# Designing a minibinder for a phasin domain-containing protein

The target is a phasin domain-containing protein from Aurantimonadaceae.

Target sequence: MNMYADAGQAGKEAMDNFIKSVSTVTKGFQQIAAETGEFTKRNYETSTKLLEELAQTRTPDKAIELQSAYAKSFYEAWMSQATKIGELYTNIARESFKPLETNMNKAASYAQDSVQQAA

Starting binder sequence: SLREYKRLAERALRFLERQARAAEREIRRLRRSGGDNRDRIREMERALDILKVAIEHYKNYLRFVDVIERLA

Computed backbone of the complex, before any changes:
């Protein structure tokens, strides 16, 4: 019933909560895999369409114009995807790892406030 | 914003790496302790495997963001 016993018990409880929290993360990774698969399919379809249009282009000026338009579209799609996936990874951290952070609260929370919302 | 998500991913990665090291230390302690800890060790090893996958996910996301930032 002293600070050494309390610290040992708190460490054990934090590890137990971590083990429980980690088991729930798989669903989040499955969602990310599905989203990545959809993004890859869309990129493939867009790339195929570009190649088809380039094959029908007769002049270098039109080919350059096509590639420039598609480059802008690809960049915007990549930016949108990075934002979407970033949100999913943030949700995983908040939902699957947050209980562990809460239980490690006083000593650890002073050093780690990155995933805690306004606490 | 993409910058905010990058920052949060960096923090999550550091946190997860600390937890992986802590789990590895606890597994070693349990193996040395001489008690019957087989079920506990197995449970922790499964959690550690998932944790290593999670660490790679965050590393890969940060690499992806680095590529996009270089294009801008």
């Amino acid at each position: 019933m002293n600070m050494y016993a309390d610290a040992g018990q708190a460490g054990k409880e934090a590890m137990d909560n971590f083990i429980k929290s980690v088991s729930t993360v798989t669903k989040g990774f499955q969602q990310i895999a599905a989203e990545t698969g959809e993004f890859t399919k869309r990129n493939y379809e867009t790339s195929t369409k570009l190649l088809e249009e380039l094959a029908q282009t007769r002049t270098p000026d039109k080919a350059i114009e096509l590639q420039s338009a598609y480059a802008k579209s690809f960049y915007e799609a990549w930016m949108s995807q990075a934002t979407k996936i970033g949100e999913l990874y943030t949700n995983i951290a908040r939902e699957s790892f947050k209980p562990l952070e809460t239980n490690m609260n006083k000593a650890a929370s002073y050093a780690q406030d990155s995933v805690q919302q306004a606490a | 914003s993409l910058r905010e998500y990058k920052r949060l991913a960096e923090r999550a990665l550091r946190f997860l790496e600390r937890q992986a090291r802590a789990a590895e230390r606890e597994i070693r302690r349990l193996r040395r302790s001489g008690g019957d800890n087989r079920d506990r060790i197995r449970e922790m090893e499964r959690a550690l495997d998932i944790l290593k996958v999670a660490i790679e996910h965050y590393k890969n996301y940060l690499r992806f963001v680095d590529v996009i930032e270089r294009l801008a």

All structures and binding effects here are computed predictions, which would need experiments to confirm them.

## F15V and I68P

Problem: Would F15V with I68P be a step backward for this binder?

Solution: No, the prediction is more like standing still. On the binder's first helix, the smaller V15 keeps target L100 and E101 but loses F97. On its second helix, P68 keeps target W78 but loses M79. New contacts may compensate, including a hydrogen bond from binder Y58 to the backbone of target A93. The starting design remains the template, the best design so far, on which each mutant is built.

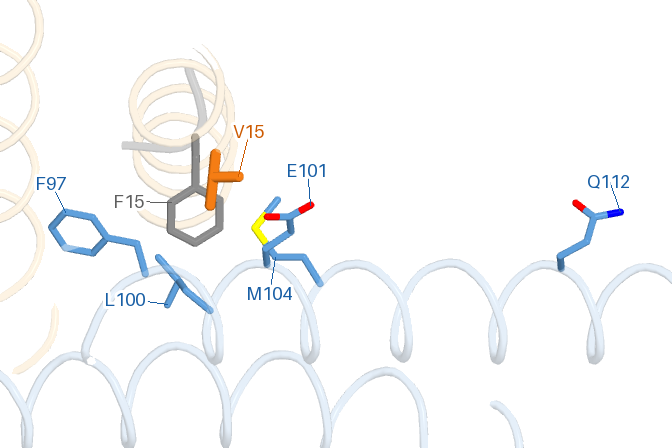
F15V near target F97, L100 and E101, with the old side chain gray, the new one orange and target residues blue. These views use one predicted model apiece and draw its polar contacts as dashes; the text counts only contacts that most of the models share.

## E43W and H57L

Problem: Would the E43W, H57L mutant be a stronger or a weaker candidate for binding the target?

Solution: Much weaker, the prediction suggests. In the template's second helix, E43 lies against target I19, while H57 touches target F29 and hydrogen-bonds to Y89. Leucine's side chain cannot make that bond, and tryptophan adds considerable bulk. Either could matter, but the mutant cannot be placed reliably on the target.

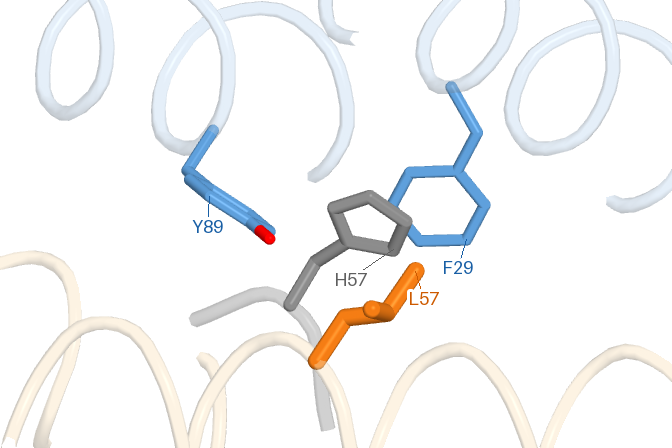
H57L beside target F29 and Y89.

## A22F and E26M

Problem: Tell me what A22F with E26M does to affinity for the target.

Solution: It raises predicted affinity greatly. Neither A22 nor E26, on the binder's first helix, has a steady partner in the target. Now F22 nestles among target F18, M104, A107 and A108, and binder M26 reaches target M15 and A111. Larger nonpolar side chains probably bury a hydrophobic patch that the old ones leave open, though their separate shares are unknown. Both substitutions enter the template.

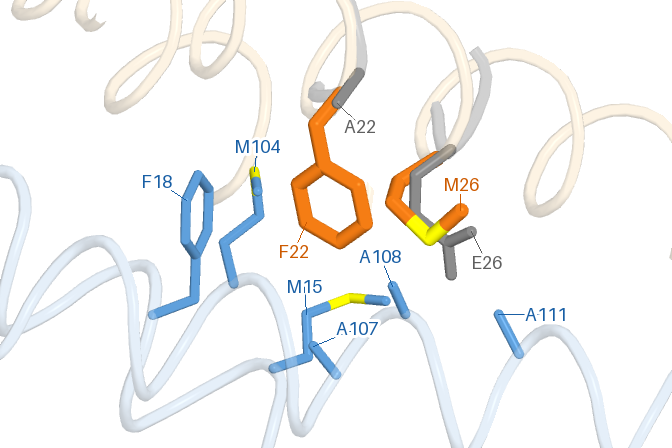
A22F and E26M among target M15, F18, M104, A107, A108 and A111, with the old binder laid onto the new pose.

## F15G and D49R

Problem: With F15G and D49R, does the binder become less sticky toward the target?

Solution: Yes, it is predicted to be far less sticky. Glycine removes the binder ring that covers target F97, L100 and E101, and may also loosen the helix. Further along, binder F22 loses target A108 and binder M26 loses target A111. Position 49, on the binder's second helix, makes no steady contact before or after, so F15G is the likelier cause.

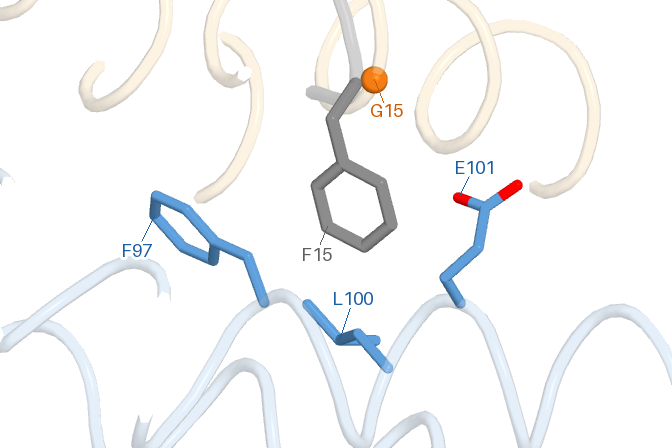
F15G facing target F97, L100 and E101.

## F15R and Q19D

Problem: Is the F15R, Q19D mutant a poorer binder of the target than the template?

Solution: Yes, a far poorer binder by prediction. Binder R15 retains only target F97. One turn along, binder Q19 rests against target L100 and M104, whereas D19 has no lasting contact. Both substitutions bring charge to a largely nonpolar surface, where shedding water is probably costly, and the arginine forms no salt bridge with target E101 in return.

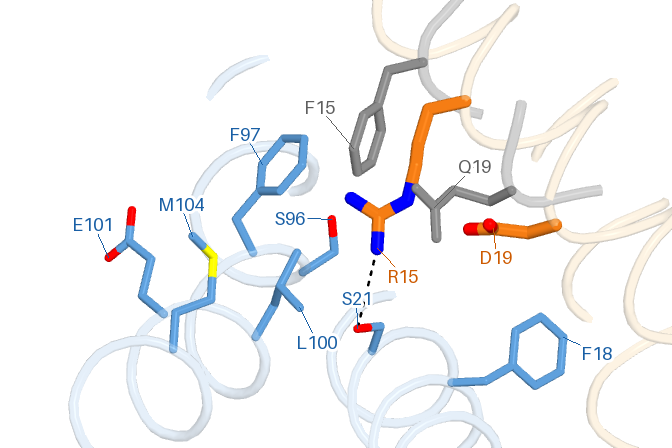
F15R and Q19D near target F18, F97, L100, E101 and M104.

## F15G and H57Q

Problem: Would F15G with H57Q be a step backward for this binder?

Solution: Yes, modelled binding worsens sharply. Binder Q57 preserves histidine's contacts with target F29 and Y89, including hydrogen bonding to Y89. Binder G15, however, loses target F97 and L100 and only grazes E101. The missing ring is again the more plausible explanation, although neither substitution is tested alone.

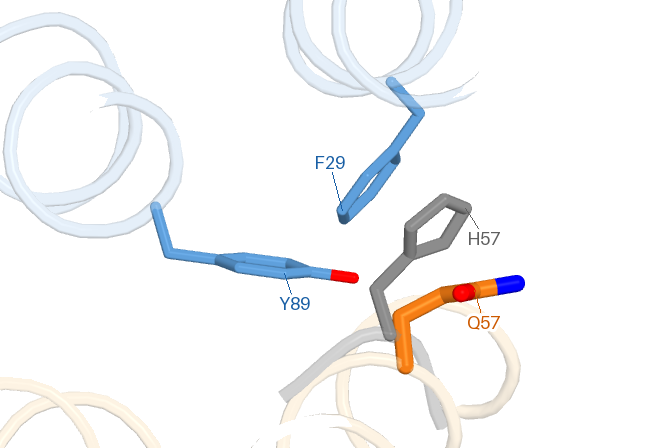
H57Q beside target F29 and Y89.

## L16I and L51F

Problem: Would the L16I, L51F mutant be a stronger or a weaker candidate for binding the target?

Solution: Far weaker, it seems from the prediction. In the template, L16 on the first helix meets target F97, and L51 on the second meets target V22. Both replacements stay hydrophobic, but isoleucine branches closer to the backbone and phenylalanine is larger. Shape may therefore matter here, though the mutant yields no trustworthy arrangement to show how.

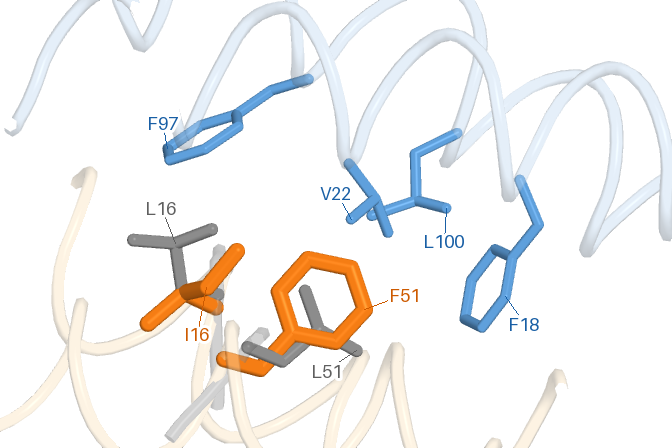
L51F and L16I with target F18, V22, F97 and L100.

## M44L and I50T

Problem: Tell me what M44L with I50T does to affinity for the target.

Solution: It raises the computed affinity. Both residues sit on the binder's second helix and keep their partners: L44 touches target M15, F18 and I19, while T50 touches target V22. Binder A23 also gains contact with target F18. Leucine is less flexible than methionine and may settle more easily, but such similar contacts do not establish the reason. Both substitutions join the template.

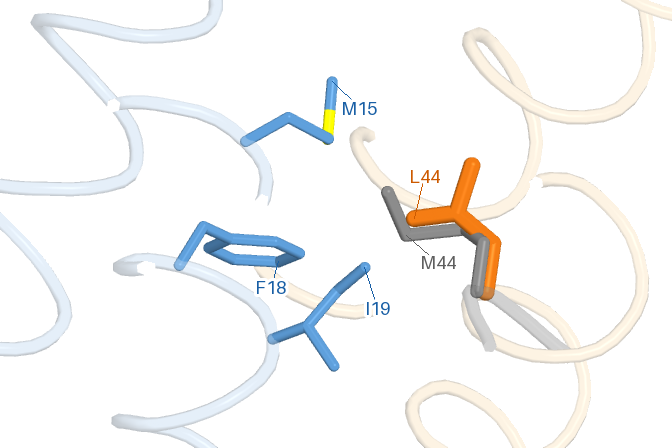
M44L against target M15, F18 and I19.

## A47M and I68M

Problem: With A47M and I68M, does the binder become less sticky toward the target?

Solution: Yes, it is expected to be much less sticky. The template's small A47, on the second helix, sits against target V22, and its I68 meets target W78 and M79. The mutant's placement is too uncertain to read contacts from. Since binder position 68 accepts even proline in an earlier mutant, crowding by M47 is a reasonable guess.

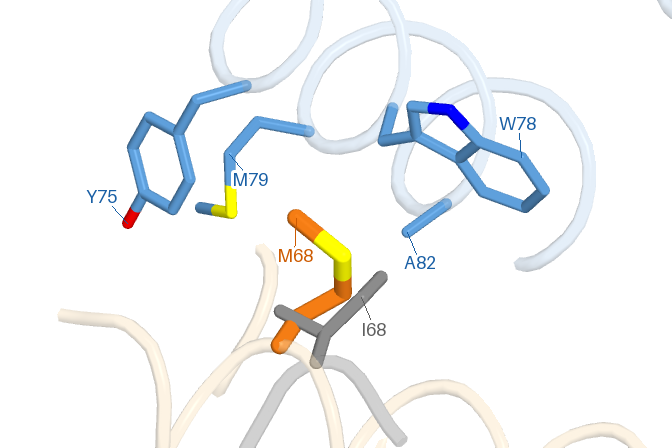
I68M near target Y75, W78, M79 and A82.

## F15W and Q19M

Problem: Is the F15W, Q19M mutant a poorer binder of the target than the template?

Solution: Yes, it is modelled as a much poorer one. Despite its larger ring, binder W15 keeps only target F97, giving up L100 and E101. Binder M19 retains target L100 and M104 and adds E101. Binder A23 and M26 lose target F18 and A111, respectively, suggesting that the added bulk disturbs how the first helix sits.

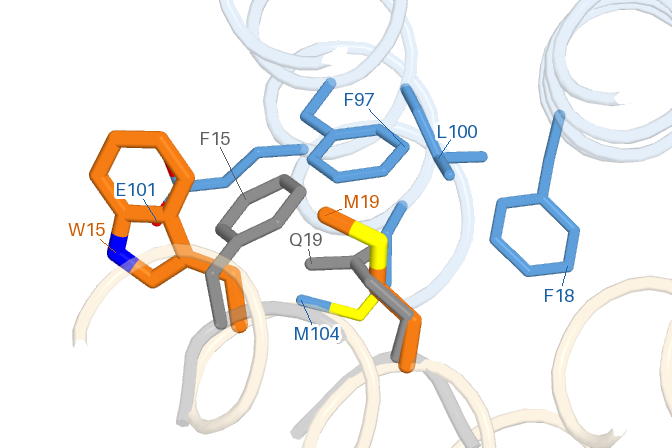
Q19M and F15W with target F18, F97, L100, E101 and M104.

## Y5H and F64L

Problem: Would Y5H with F64L be a step backward for this binder?

Solution: No, predicted binding more or less stands still. Early in the binder's first helix, H5 keeps tyrosine's contacts with target T83, G86 and E87, and hydrogen-bonds to T90. On the second helix, L64 holds target W78 and A82 but loses F39 and Q81. The smaller side chains apparently preserve enough of the fit, but neither is carried forward.

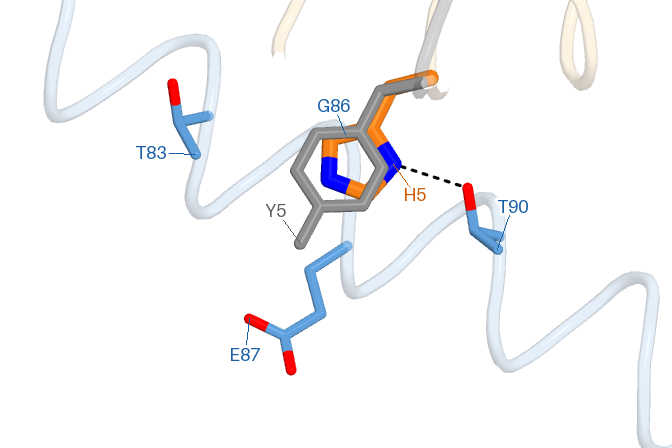
Y5H beside target T83, G86, E87 and T90.

## F15V and E56R

Problem: Would the F15V, E56R mutant be a stronger or a weaker candidate for binding the target?

Solution: Neither; it is predicted to be about equivalent. This time binder V15 keeps target F97 and E101 and loses L100. Position 56, on the binder's second helix, has no steady contact either way. A new salt bridge from binder R18 to target E101 may offset lost packing. Valine again seems to supply enough nonpolar surface, and the template stays unchanged.

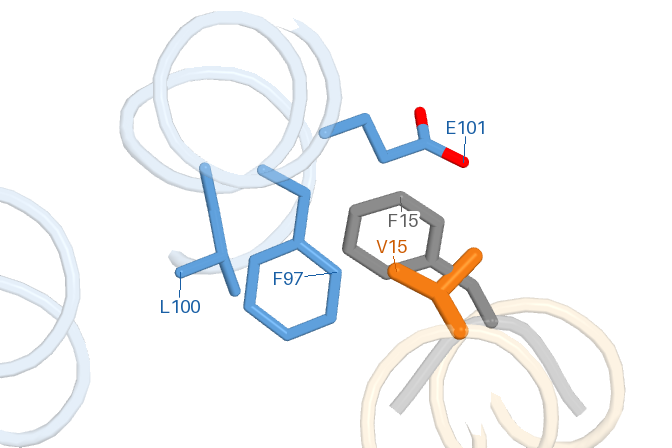
F15V facing target F97, L100 and E101.

## F22W and L44D

Problem: Tell me what F22W with L44D does to affinity for the target.

Solution: It lowers predicted affinity steeply. Binder W22 keeps target M15, F18 and M104 and gains A14, but loses A107 and A108. Binder D44 hydrogen-bonds to target Y4 and still touches M15, yet drops leucine's contacts with target F18 and I19. The new bond probably cannot repay placing a charge in this greasy patch, though the larger ring may also be responsible.

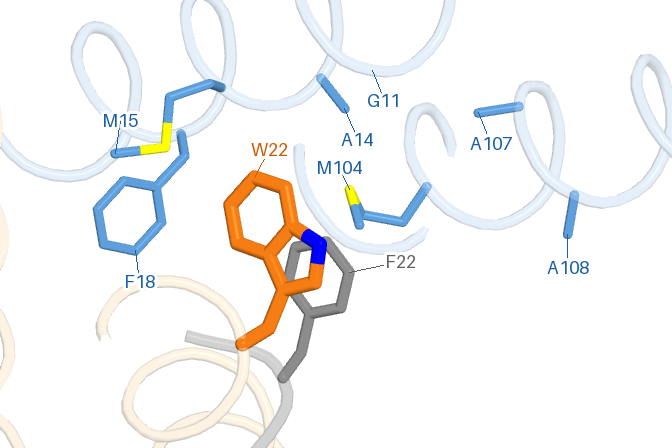
F22W among target A14, M15, F18, M104, A107 and A108.

## Q19A and V53A

Problem: With Q19A and V53A, does the binder become less sticky toward the target?

Solution: No, it is computed to be about equally sticky. Binder A19 only brushes target F18 and M104, where glutamine rests on L100 and M104. On the binder's second helix, A53 loses valine's faint contact with target F29. Neither original side chain appears essential, although the template keeps both.

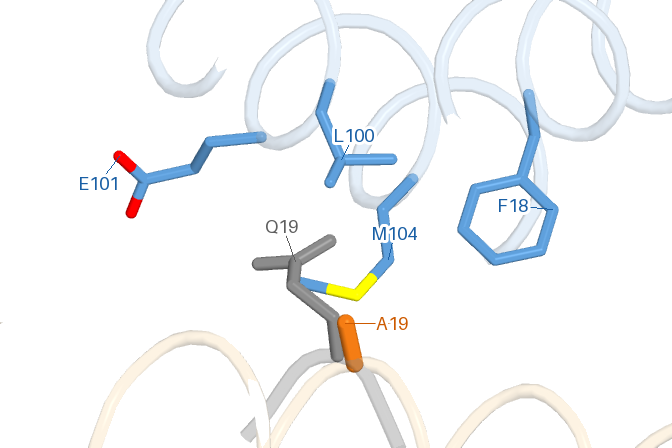
Q19A near target F18, L100, E101 and M104.

## F15Q and R29P

Problem: Is the F15Q, R29P mutant a poorer binder of the target than the template?

Solution: Yes, the prediction is a poorer binder. Binder Q15 touches target F97 and hydrogen-bonds to its backbone, but loses L100 and E101. Late in the binder's first helix, P29 gives up arginine's glancing contacts with target A111 and V115. Reduced nonpolar packing and proline's tendency to break helices could both contribute.

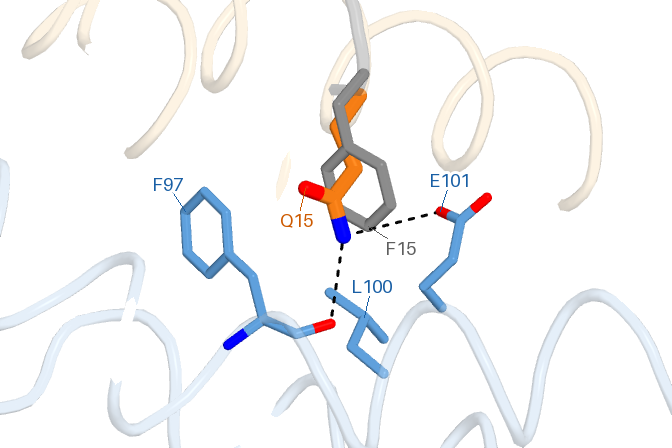
F15Q facing target F97, L100 and E101.

## I55V and I68L

Problem: Would I55V with I68L be a step backward for this binder?

Solution: No, modelled binding stays roughly where it is. Position 55, on the binder's second helix, has no steady target contact with either side chain, and binder L68 meets target W78 and M79 just as isoleucine does. Binder F64 and V67 lose target F39 and W78, respectively, at little apparent cost. Neither substitution is kept.

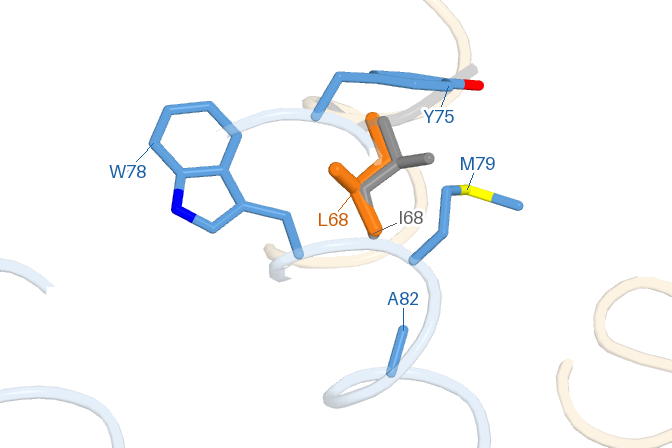
I68L near target Y75, W78, M79 and A82.

## F15N and Y61T

Problem: Would the F15N, Y61T mutant be a stronger or a weaker candidate for binding the target?

Solution: Much weaker, according to the prediction. On the template's second helix, Y61 lies across target A82, I85, G86 and Y89 and hydrogen-bonds to the backbone of A82. Threonine is probably too short to do the same, while asparagine replaces the binder's nonpolar ring beside target F97 and L100 with a polar amide. With no dependable model of the bound mutant, both explanations remain tentative.

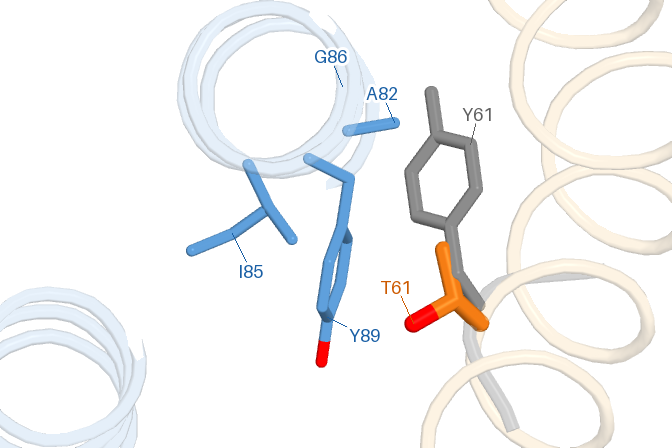
Y61T with target A82, I85, G86 and Y89, the mutant laid onto the earlier design's pose.

## The final design and what the target wants

The best design overall carries A22F, E26M, M44L and I50T. It is predicted to bind far better than the starting binder, and its interface is modelled with confidence.

Final binder sequence: SLREYKRLAERALRFLERQARFAERMIRRLRRSGGDNRDRIRELERALDTLKVAIEHYKNYLRFVDVIERLA

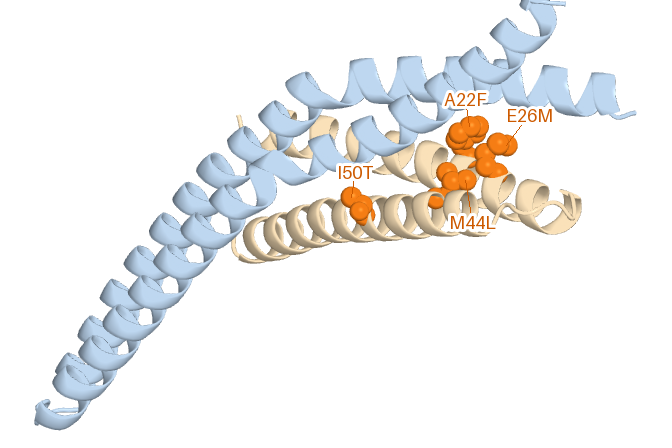
The whole final complex, with the target pale blue, the binder pale orange and side chains that differ from the start as orange spheres.

The predictions favor a long, mostly hydrophobic face spanning both binder helices. The largest gain comes from F22 and M26 together, an aromatic ring and a flexible nonpolar chain covering target M15, F18, M104, A107, A108 and A111. Binder L44 and T50 add a further joint gain, lying against target M15, F18, I19 and V22. At binder position 15, facing target F97 and L100, phenylalanine or valine is favored; every mutant with glycine, tryptophan or a polar or charged residue there fares worse, though always alongside another substitution.

More tentatively, the predictions favor keeping binder L16 and L51, a small A47, the aromatic Y61, and a side chain at 57 that can hydrogen-bond to target Y89. Binder positions 5, 19, 53, 64 and 68 appear to accept some smaller or similar residues. They disfavor charge at binder positions 15, 19 and 44, and extra bulk where the binder already meets the target.